Tuning a nanobody against a Bacillales core-binding domain protein

The starting design is a 124-residue nanobody whose CDR2 and CDR3 loops rest against a helix and the adjoining loop of its target, a core-binding (CB) domain-containing protein from Bacillales. All structures and binding outcomes here are computed predictions, not measurements.

Target sequence: MEFKDYLMKEYNISESSAKDYVGRFNGIINRGLYNGDDKITNTLKETIEKEFPNSKDHYLLTIERYIKYKKEKN

Starting design: QVKLEESGGGLVQAGGSLRLSCAASERLEDNVAVAWFRQAPGAEREFVAVIAIRTGFTYYADSVKGRFTISRDNAKVTVYLQMNNLKREDTAVYFCAVRETPYVNVRPEAYAYWGQGTQVTVSS

Computed backbone of the complex, before any changes:
Amino acid sequence: MEFKDYLMKEYNISESSAKDYVGRFNGIINRGLYNGDDKITNTLKETIEKEFPNSKDHYLLTIERYIKYKKEKN
Amino acid sequence: QVKLEESGGGLVQAGGSLRLSCAASERLEDNVAVAWFRQAPGAEREFVAVIAIRTGFTYYADSVKGRFTISRDNAKVTVYLQMNNLKREDTAVYFCAVRETPYVNVRPEAYAYWGQGTQVTVSS
């Protein structure tokens, strides 16, 4: 199950909304901001706030949901 | 300096499988990411897959999701790319590369050390 499909099923959100989460996750990876940690550390929070000051909560939620997705996929 | 050597390339029919290996000249530190890129004739290097060595976190290009699997052998510091259900568009020289940080990245410019490449050719 891909992350997009997981988001739609688990959170009962539209495909358009799920694509936004996927896009934010890809943006995190493209900026080299994620190392696969299974928790959101204070360092990660500070980095996200610096990189995405106007949308930090959306990006942090994206990482949180990705971490849950990976745990359930495994 | 770390040297990387790819192996396992070759000629395979569409729908077939290959397993590529990336052997490092010395044990990779946990604080690295290892990626596979590929380059078809006349094209730029294209991201394929990456693994963060410490966490085992993997990330894939959309074009290879579900078909390719990147993995690591922590004891021998070898990184593998298992390629299943190969297609003609997978034909390329495949390179492994190392980034001296644990944060994965899809851009070739983020990678410090590169192998010489191994040819993969998918026939119809």

Numbering runs sequentially along each chain, without an antibody scheme. In the binder's CDR2, R54 forms a salt bridge with target D37, and T55 hydrogen bonds to the backbone of target N35. Binder F57 lies against target F25, I29, Y34, N35, G36 and Y66, while binder Y59 meets target F25, N26 and I29. In CDR3, Y103 covers the target loop from G32 to N35, V104 touches target I29 and pairs backbones with target Y34, and V106 rests on target N30.

True or false: would N105T/A110M favor binding over the starting design? True, predicted binding improves. Binder N105 only grazes target I29 through G32, whereas T105 hydrogen bonds to the backbone of I29 and N30. Binder P102 also gains contact with target N35, and binder R107 with target N30. Neither residue at 110 makes a steady contact, so the threonine is a plausible cause, though the paired change cannot establish that. This mutant becomes the working design.

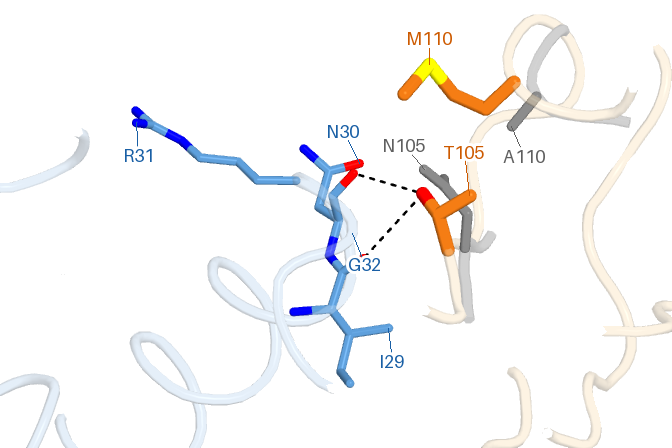
N105T/A110M beside target I29, N30, R31 and G32, with old side chains gray, new ones orange and target residues blue. Here and below, any dashes link polar atoms that lie close in one sampled model; only those that persist from model to model count as bonds in the text.

Would T105L disrupt binding? Yes, binding is predicted to weaken. Leucine loses both hydrogen bonds to the target backbone and merely brushes target G32, and the new contacts of binder P102 and R107 disappear. This suggests that the site suits a small hydroxyl-bearing side chain better than a larger hydrophobic one. T105 stays.

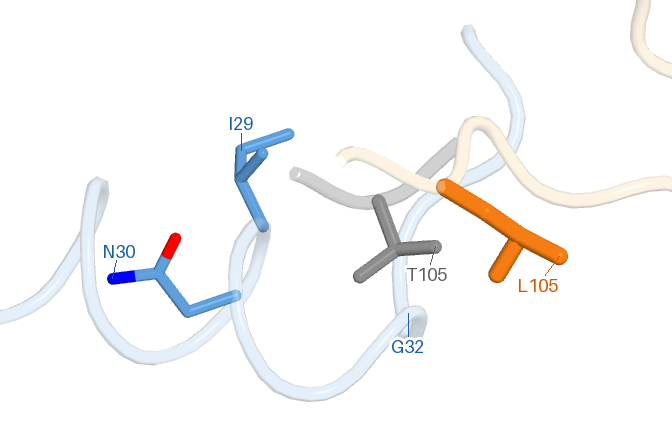
T105L beside target I29, N30 and G32.

How would V104I change engagement with the target? It weakens predicted engagement. Isoleucine keeps valine's contact with target I29 and its backbone bond to Y34, but binder F57 leaves target F25, I29 and N35 for K70, and binder K65 pairs with target E2. The extra carbon may nudge the neighboring loop into a poorer fit. V104 stays.

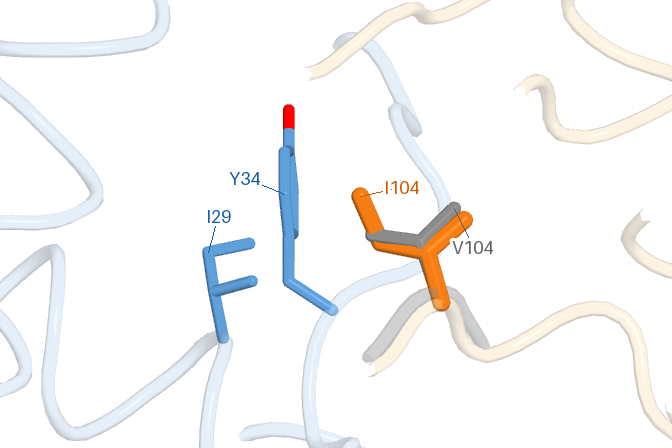
V104I beside target I29 and Y34.

What does Y103I do to the interaction? It loosens the modelled interaction greatly. Isoleucine still touches target G32, L33 and Y34 but no longer reaches N35. A short side chain that branches near the backbone may cover this loop poorly, and the working design keeps Y103.

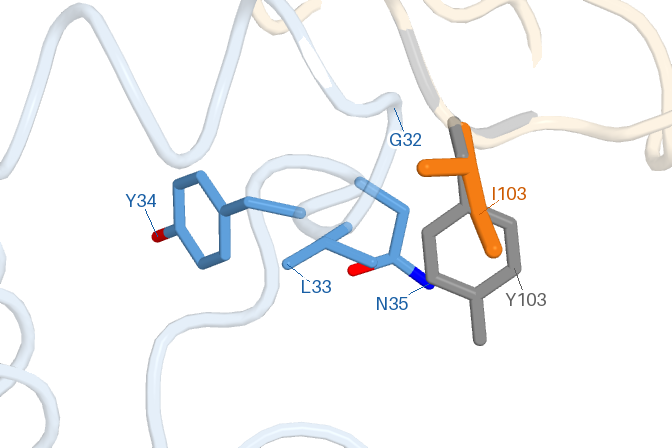
Y103I beside target G32, L33, Y34 and N35.

True or false: would T55E/R99N favor binding over the working design? False, predicted binding is far worse. Binder E55 still touches target G36 but loses threonine's hydrogen bond to the N35 backbone, and binder N99 gives up a faint contact with target G32. An acid near target D37 could also be repelled, although the two substitutions cannot be judged separately. Neither is kept.

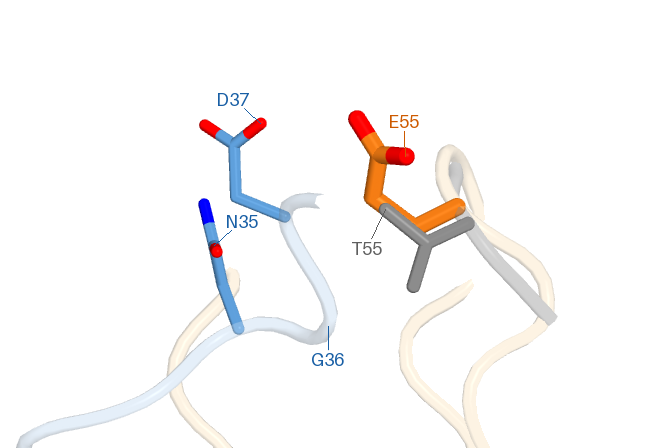
T55E beside target N35, G36 and D37.

Would P102I/R107S disrupt binding? Yes, severely, according to the prediction. Binder I102 touches target N35 as proline does, while S107 retains only a trace of arginine's contact with target N30. These modest changes do not explain so large a loss or show which substitution causes it. Both are dropped.

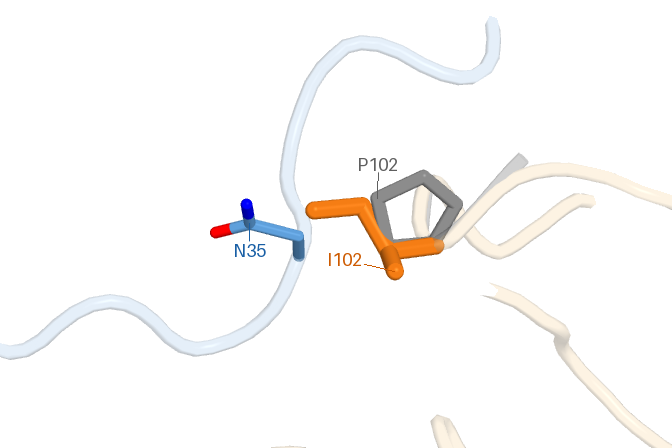
P102I beside target N35.

How would F57Y change engagement? It strengthens predicted engagement. The ring stays on target Y34, N35, G36 and Y66, trades F25 and I29 for K70, and adds a hydrogen bond to Y66. Binder K65, in the framework, gains a salt bridge with target E2, while binder V104 and V106 lose their packing against the helix. The new hydroxyl probably helps by giving the ring a polar anchor. Y57 joins the working design.

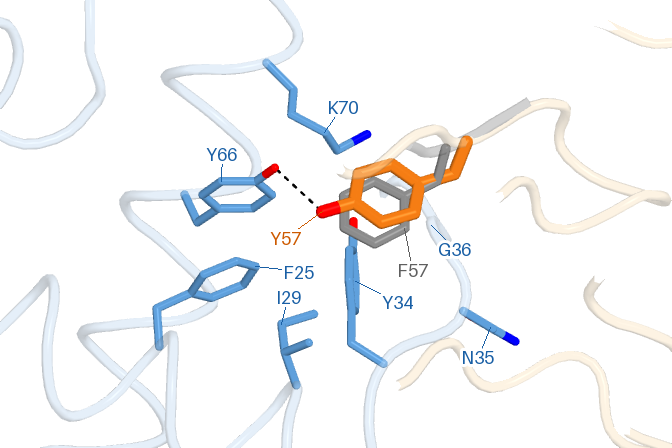
F57Y beside target F25, I29, Y34, N35, G36, Y66 and K70.

What does Y57W do to the interaction? It loosens the predicted interaction sharply. Tryptophan keeps all of tyrosine's partners, still hydrogen bonds to target Y66 and adds target F25 and I29, though binder T55 loses its contact with target G36. The contacts hardly explain the loss, but the larger ring may crowd the site. Y57 stays.

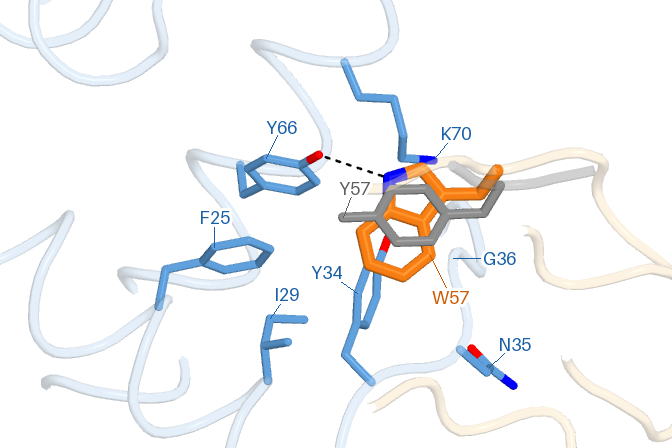
Y57W beside target F25, I29, Y34, N35, G36, Y66 and K70.

True or false: would Y59F favor binding? False, predicted binding is about the same. Phenylalanine loses the hydrogen bond to target N26 but still lies against F25 and I29, suggesting that the ring matters more here than the hydroxyl. The working design keeps Y59.

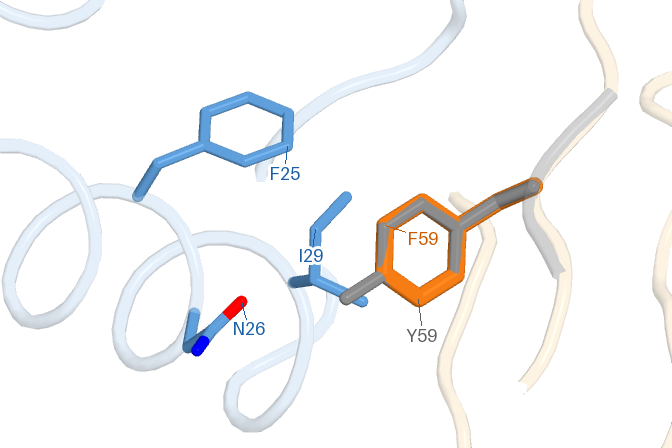
Y59F beside target F25, N26 and I29.

Would R107Y disrupt binding? Yes, computed binding is much poorer. Tyrosine touches target N30 as arginine does, but binder T105 loses its hydrogen bond to target I29 and binder P102 parts from target N35. A rigid ring here may unsettle the rest of CDR3. R107 stays.

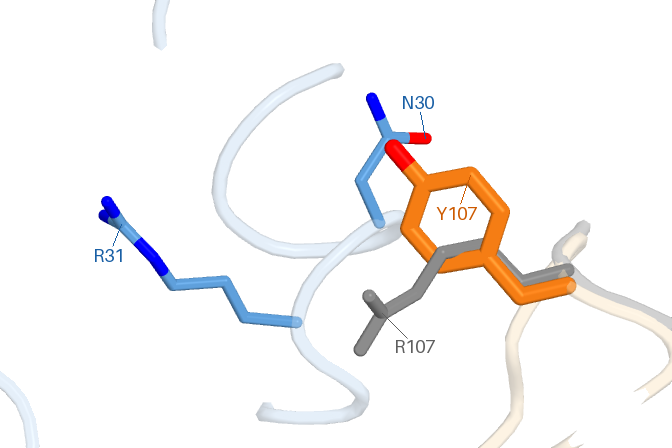
R107Y beside target N30 and R31.

How would Y57E change engagement? It weakens predicted engagement drastically, and the binder can no longer be placed reliably. Glutamate presumably cannot replace the broad ring that spans the target loop, Y66 and K70. The substitution is dropped.

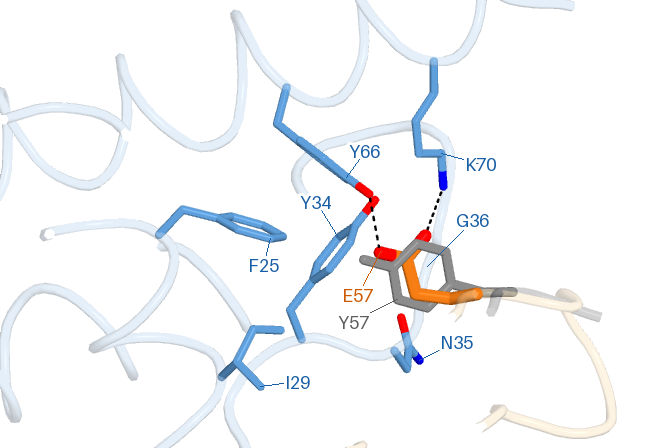
Y57E beside target F25, I29, Y34, N35, G36, Y66 and K70.

What does R54K do to the interaction? Nothing notable, as the predicted interaction holds. Arginine's salt bridge with target D37 disappears and lysine finds no lasting partner, so that bridge seems to contribute little. The working design keeps R54.

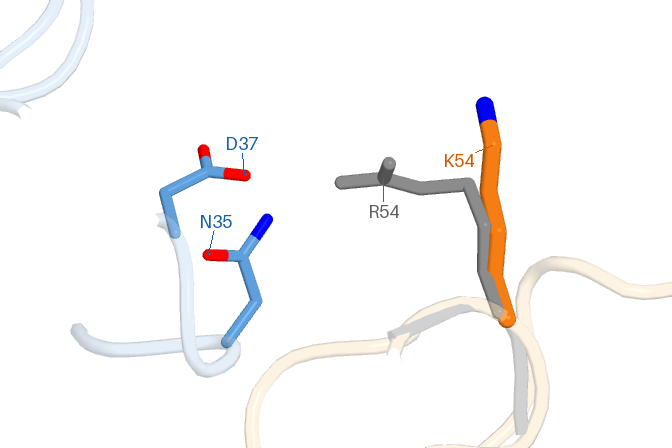
R54K beside target N35 and D37.

True or false: would Y57H favor binding? False, predicted binding falls steeply, leaving no dependable arrangement from which to read contacts. Histidine is smaller and more polar than tyrosine, and may be unable to cover the target loop while reaching target Y66. Y57 stays.

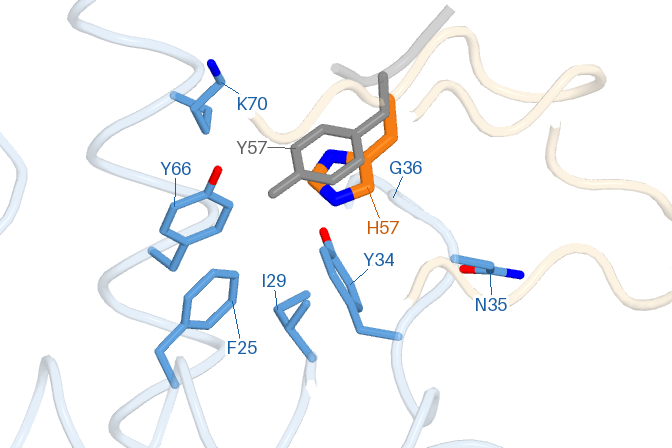
Y57H beside target F25, I29, Y34, N35, G36, Y66 and K70.

Would M110E disrupt binding? Yes, a large loss is predicted. Methionine only skims target N30 and R31, and glutamate makes no steady contact despite the positive charge on R31. The contacts do not account for the size of the effect. M110 stays.

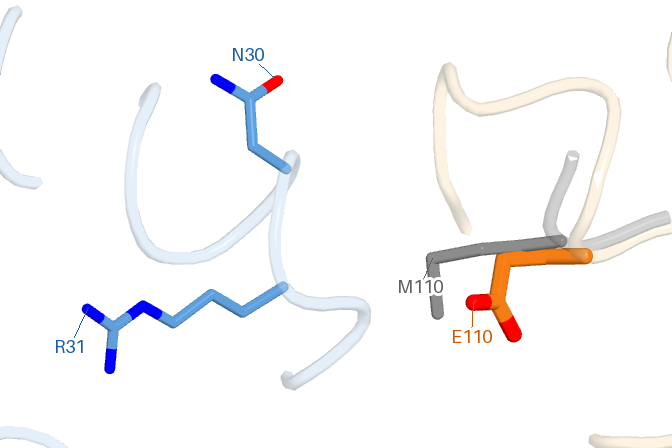
M110E beside target N30 and R31.

How would R107G/M110S change engagement? It leaves predicted engagement about unchanged. The smaller residues give up the contacts with target N30 and R31, and binder P102 loses target N35. Those contacts therefore look dispensable, which suggests that R107Y and M110E suffer from what they introduce more than from what they remove. The pair is not adopted.

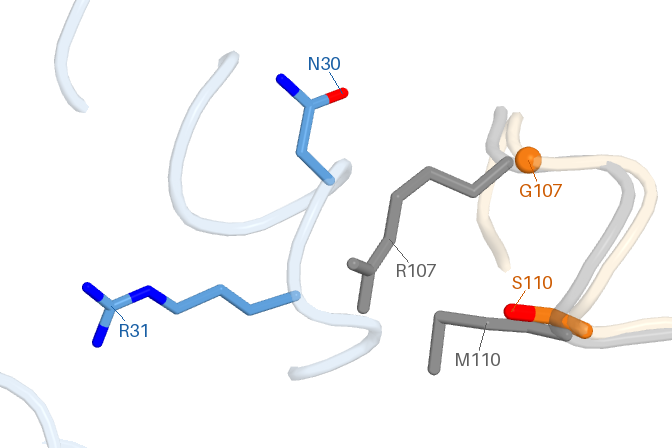
R107G/M110S beside target N30 and R31.

What does Y59R/Y103A do to the interaction? It loosens the predicted interaction greatly, and the binder's position becomes uncertain. The mutant removes one ring from target F25 and I29 and another from the target loop at G32 to N35. Either loss could be responsible, and neither substitution is kept.

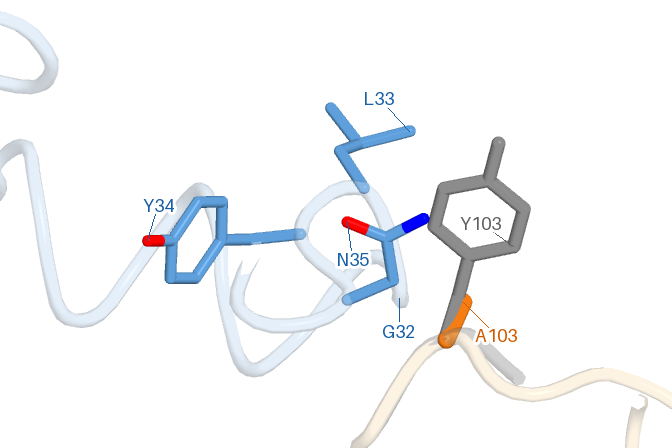
Y103A beside target G32, L33, Y34 and N35, with the mutant laid onto the earlier design's pose.

True or false: would V104F favor binding? False, binding is expected to be far weaker, and no trustworthy complex emerges. Valine sits where the binder's backbone hydrogen bonds to that of target Y34. Together with V104I, this suggests that the close approach leaves little room for a bigger side chain. V104 stays.

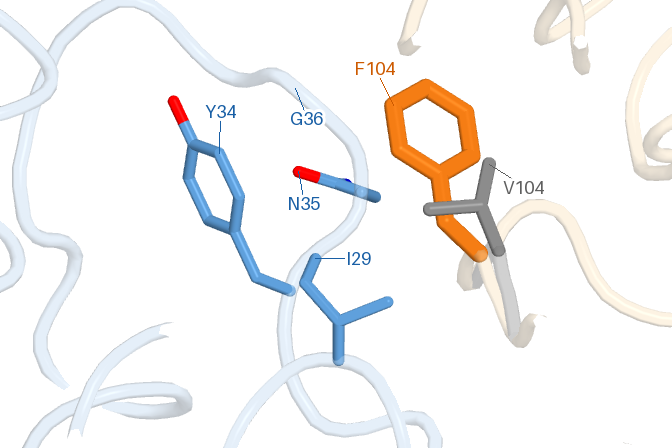
V104F beside target I29, Y34, N35 and G36.

Would P102G disrupt binding? No, it enhances predicted binding. Proline rests against target N35, whereas glycine only grazes Y34 and N35, so added contact is not the explanation. A more flexible backbone may let binder residues 103 to 105 settle with less strain. G102 joins the working design.

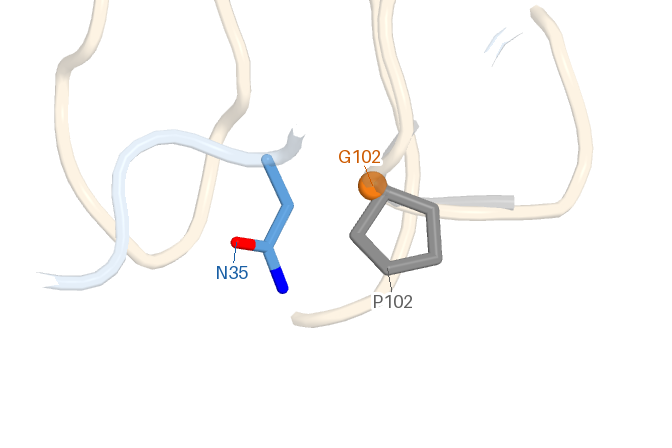
P102G beside target N35.

How would Y103L change engagement? It leaves modelled engagement about the same. Leucine covers target G32 through N35 as tyrosine does, while binder R99 gains a hydrogen bond to the backbone of target G32 and binder M110 meets target R31. Reaching N35, which isoleucine fails to do, may matter more than having a ring, although Y103I is tested with proline at 102 and Y103L with glycine. Y103 stays.

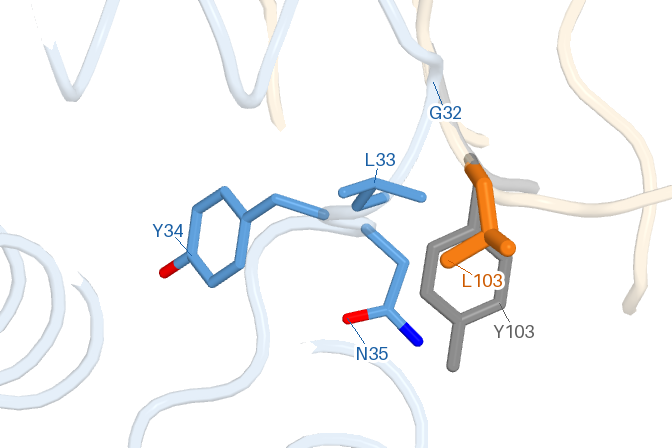
Y103L beside target G32, L33, Y34 and N35.

The best design overall carries F57Y/P102G/N105T/A110M. It is predicted to bind far better than the starting design, and its interface is modelled with confidence.

Final design: QVKLEESGGGLVQAGGSLRLSCAASERLEDNVAVAWFRQAPGAEREFVAVIAIRTGYTYYADSVKGRFTISRDNAKVTVYLQMNNLKREDTAVYFCAVRETGYVTVRPEMYAYWGQGTQVTVSS

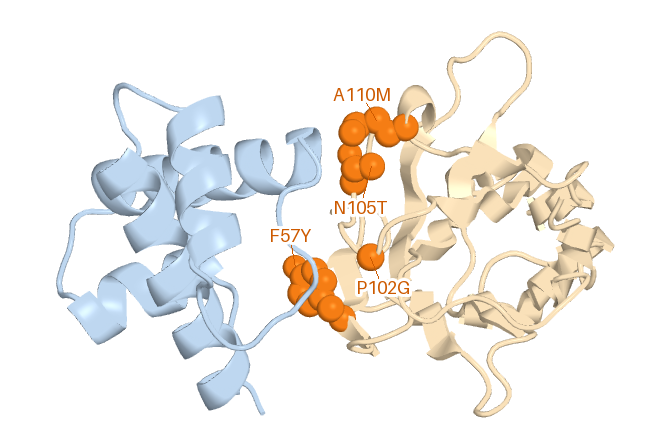
The whole final complex, with the target pale blue, the binder pale orange and the side chains that differ from the start as orange spheres.

The predictions favor a binder that covers the target's G32 to G36 loop and hydrogen bonds to the exposed backbone there and at the end of the preceding helix. Binder positions 57 and 103 to 105 appear to carry the interface. Tyrosine does best at 57, where it bonds to target Y66. Position 103 suits a side chain that spans the loop to target N35, either tyrosine or, alongside G102, leucine. Valine is preferred at 104, threonine at 105 and glycine at 102. Either tyrosine or phenylalanine serves at 59, and T55 is worth retaining for its bond to the target backbone, though it is never changed alone. The salt bridge from binder R54 and the contacts of binder R107 and M110 look optional.

The predictions argue against tryptophan, histidine or glutamate at 57, isoleucine at 103, larger side chains at 104, leucine at 105, tyrosine at 107 and glutamate at 110. They also disfavor T55E/R99N, P102I/R107S and Y59R/Y103A as pairs. On this surface, predicted binding seems to depend more on fit and well-placed hydrogen bonds than on touching more of the target.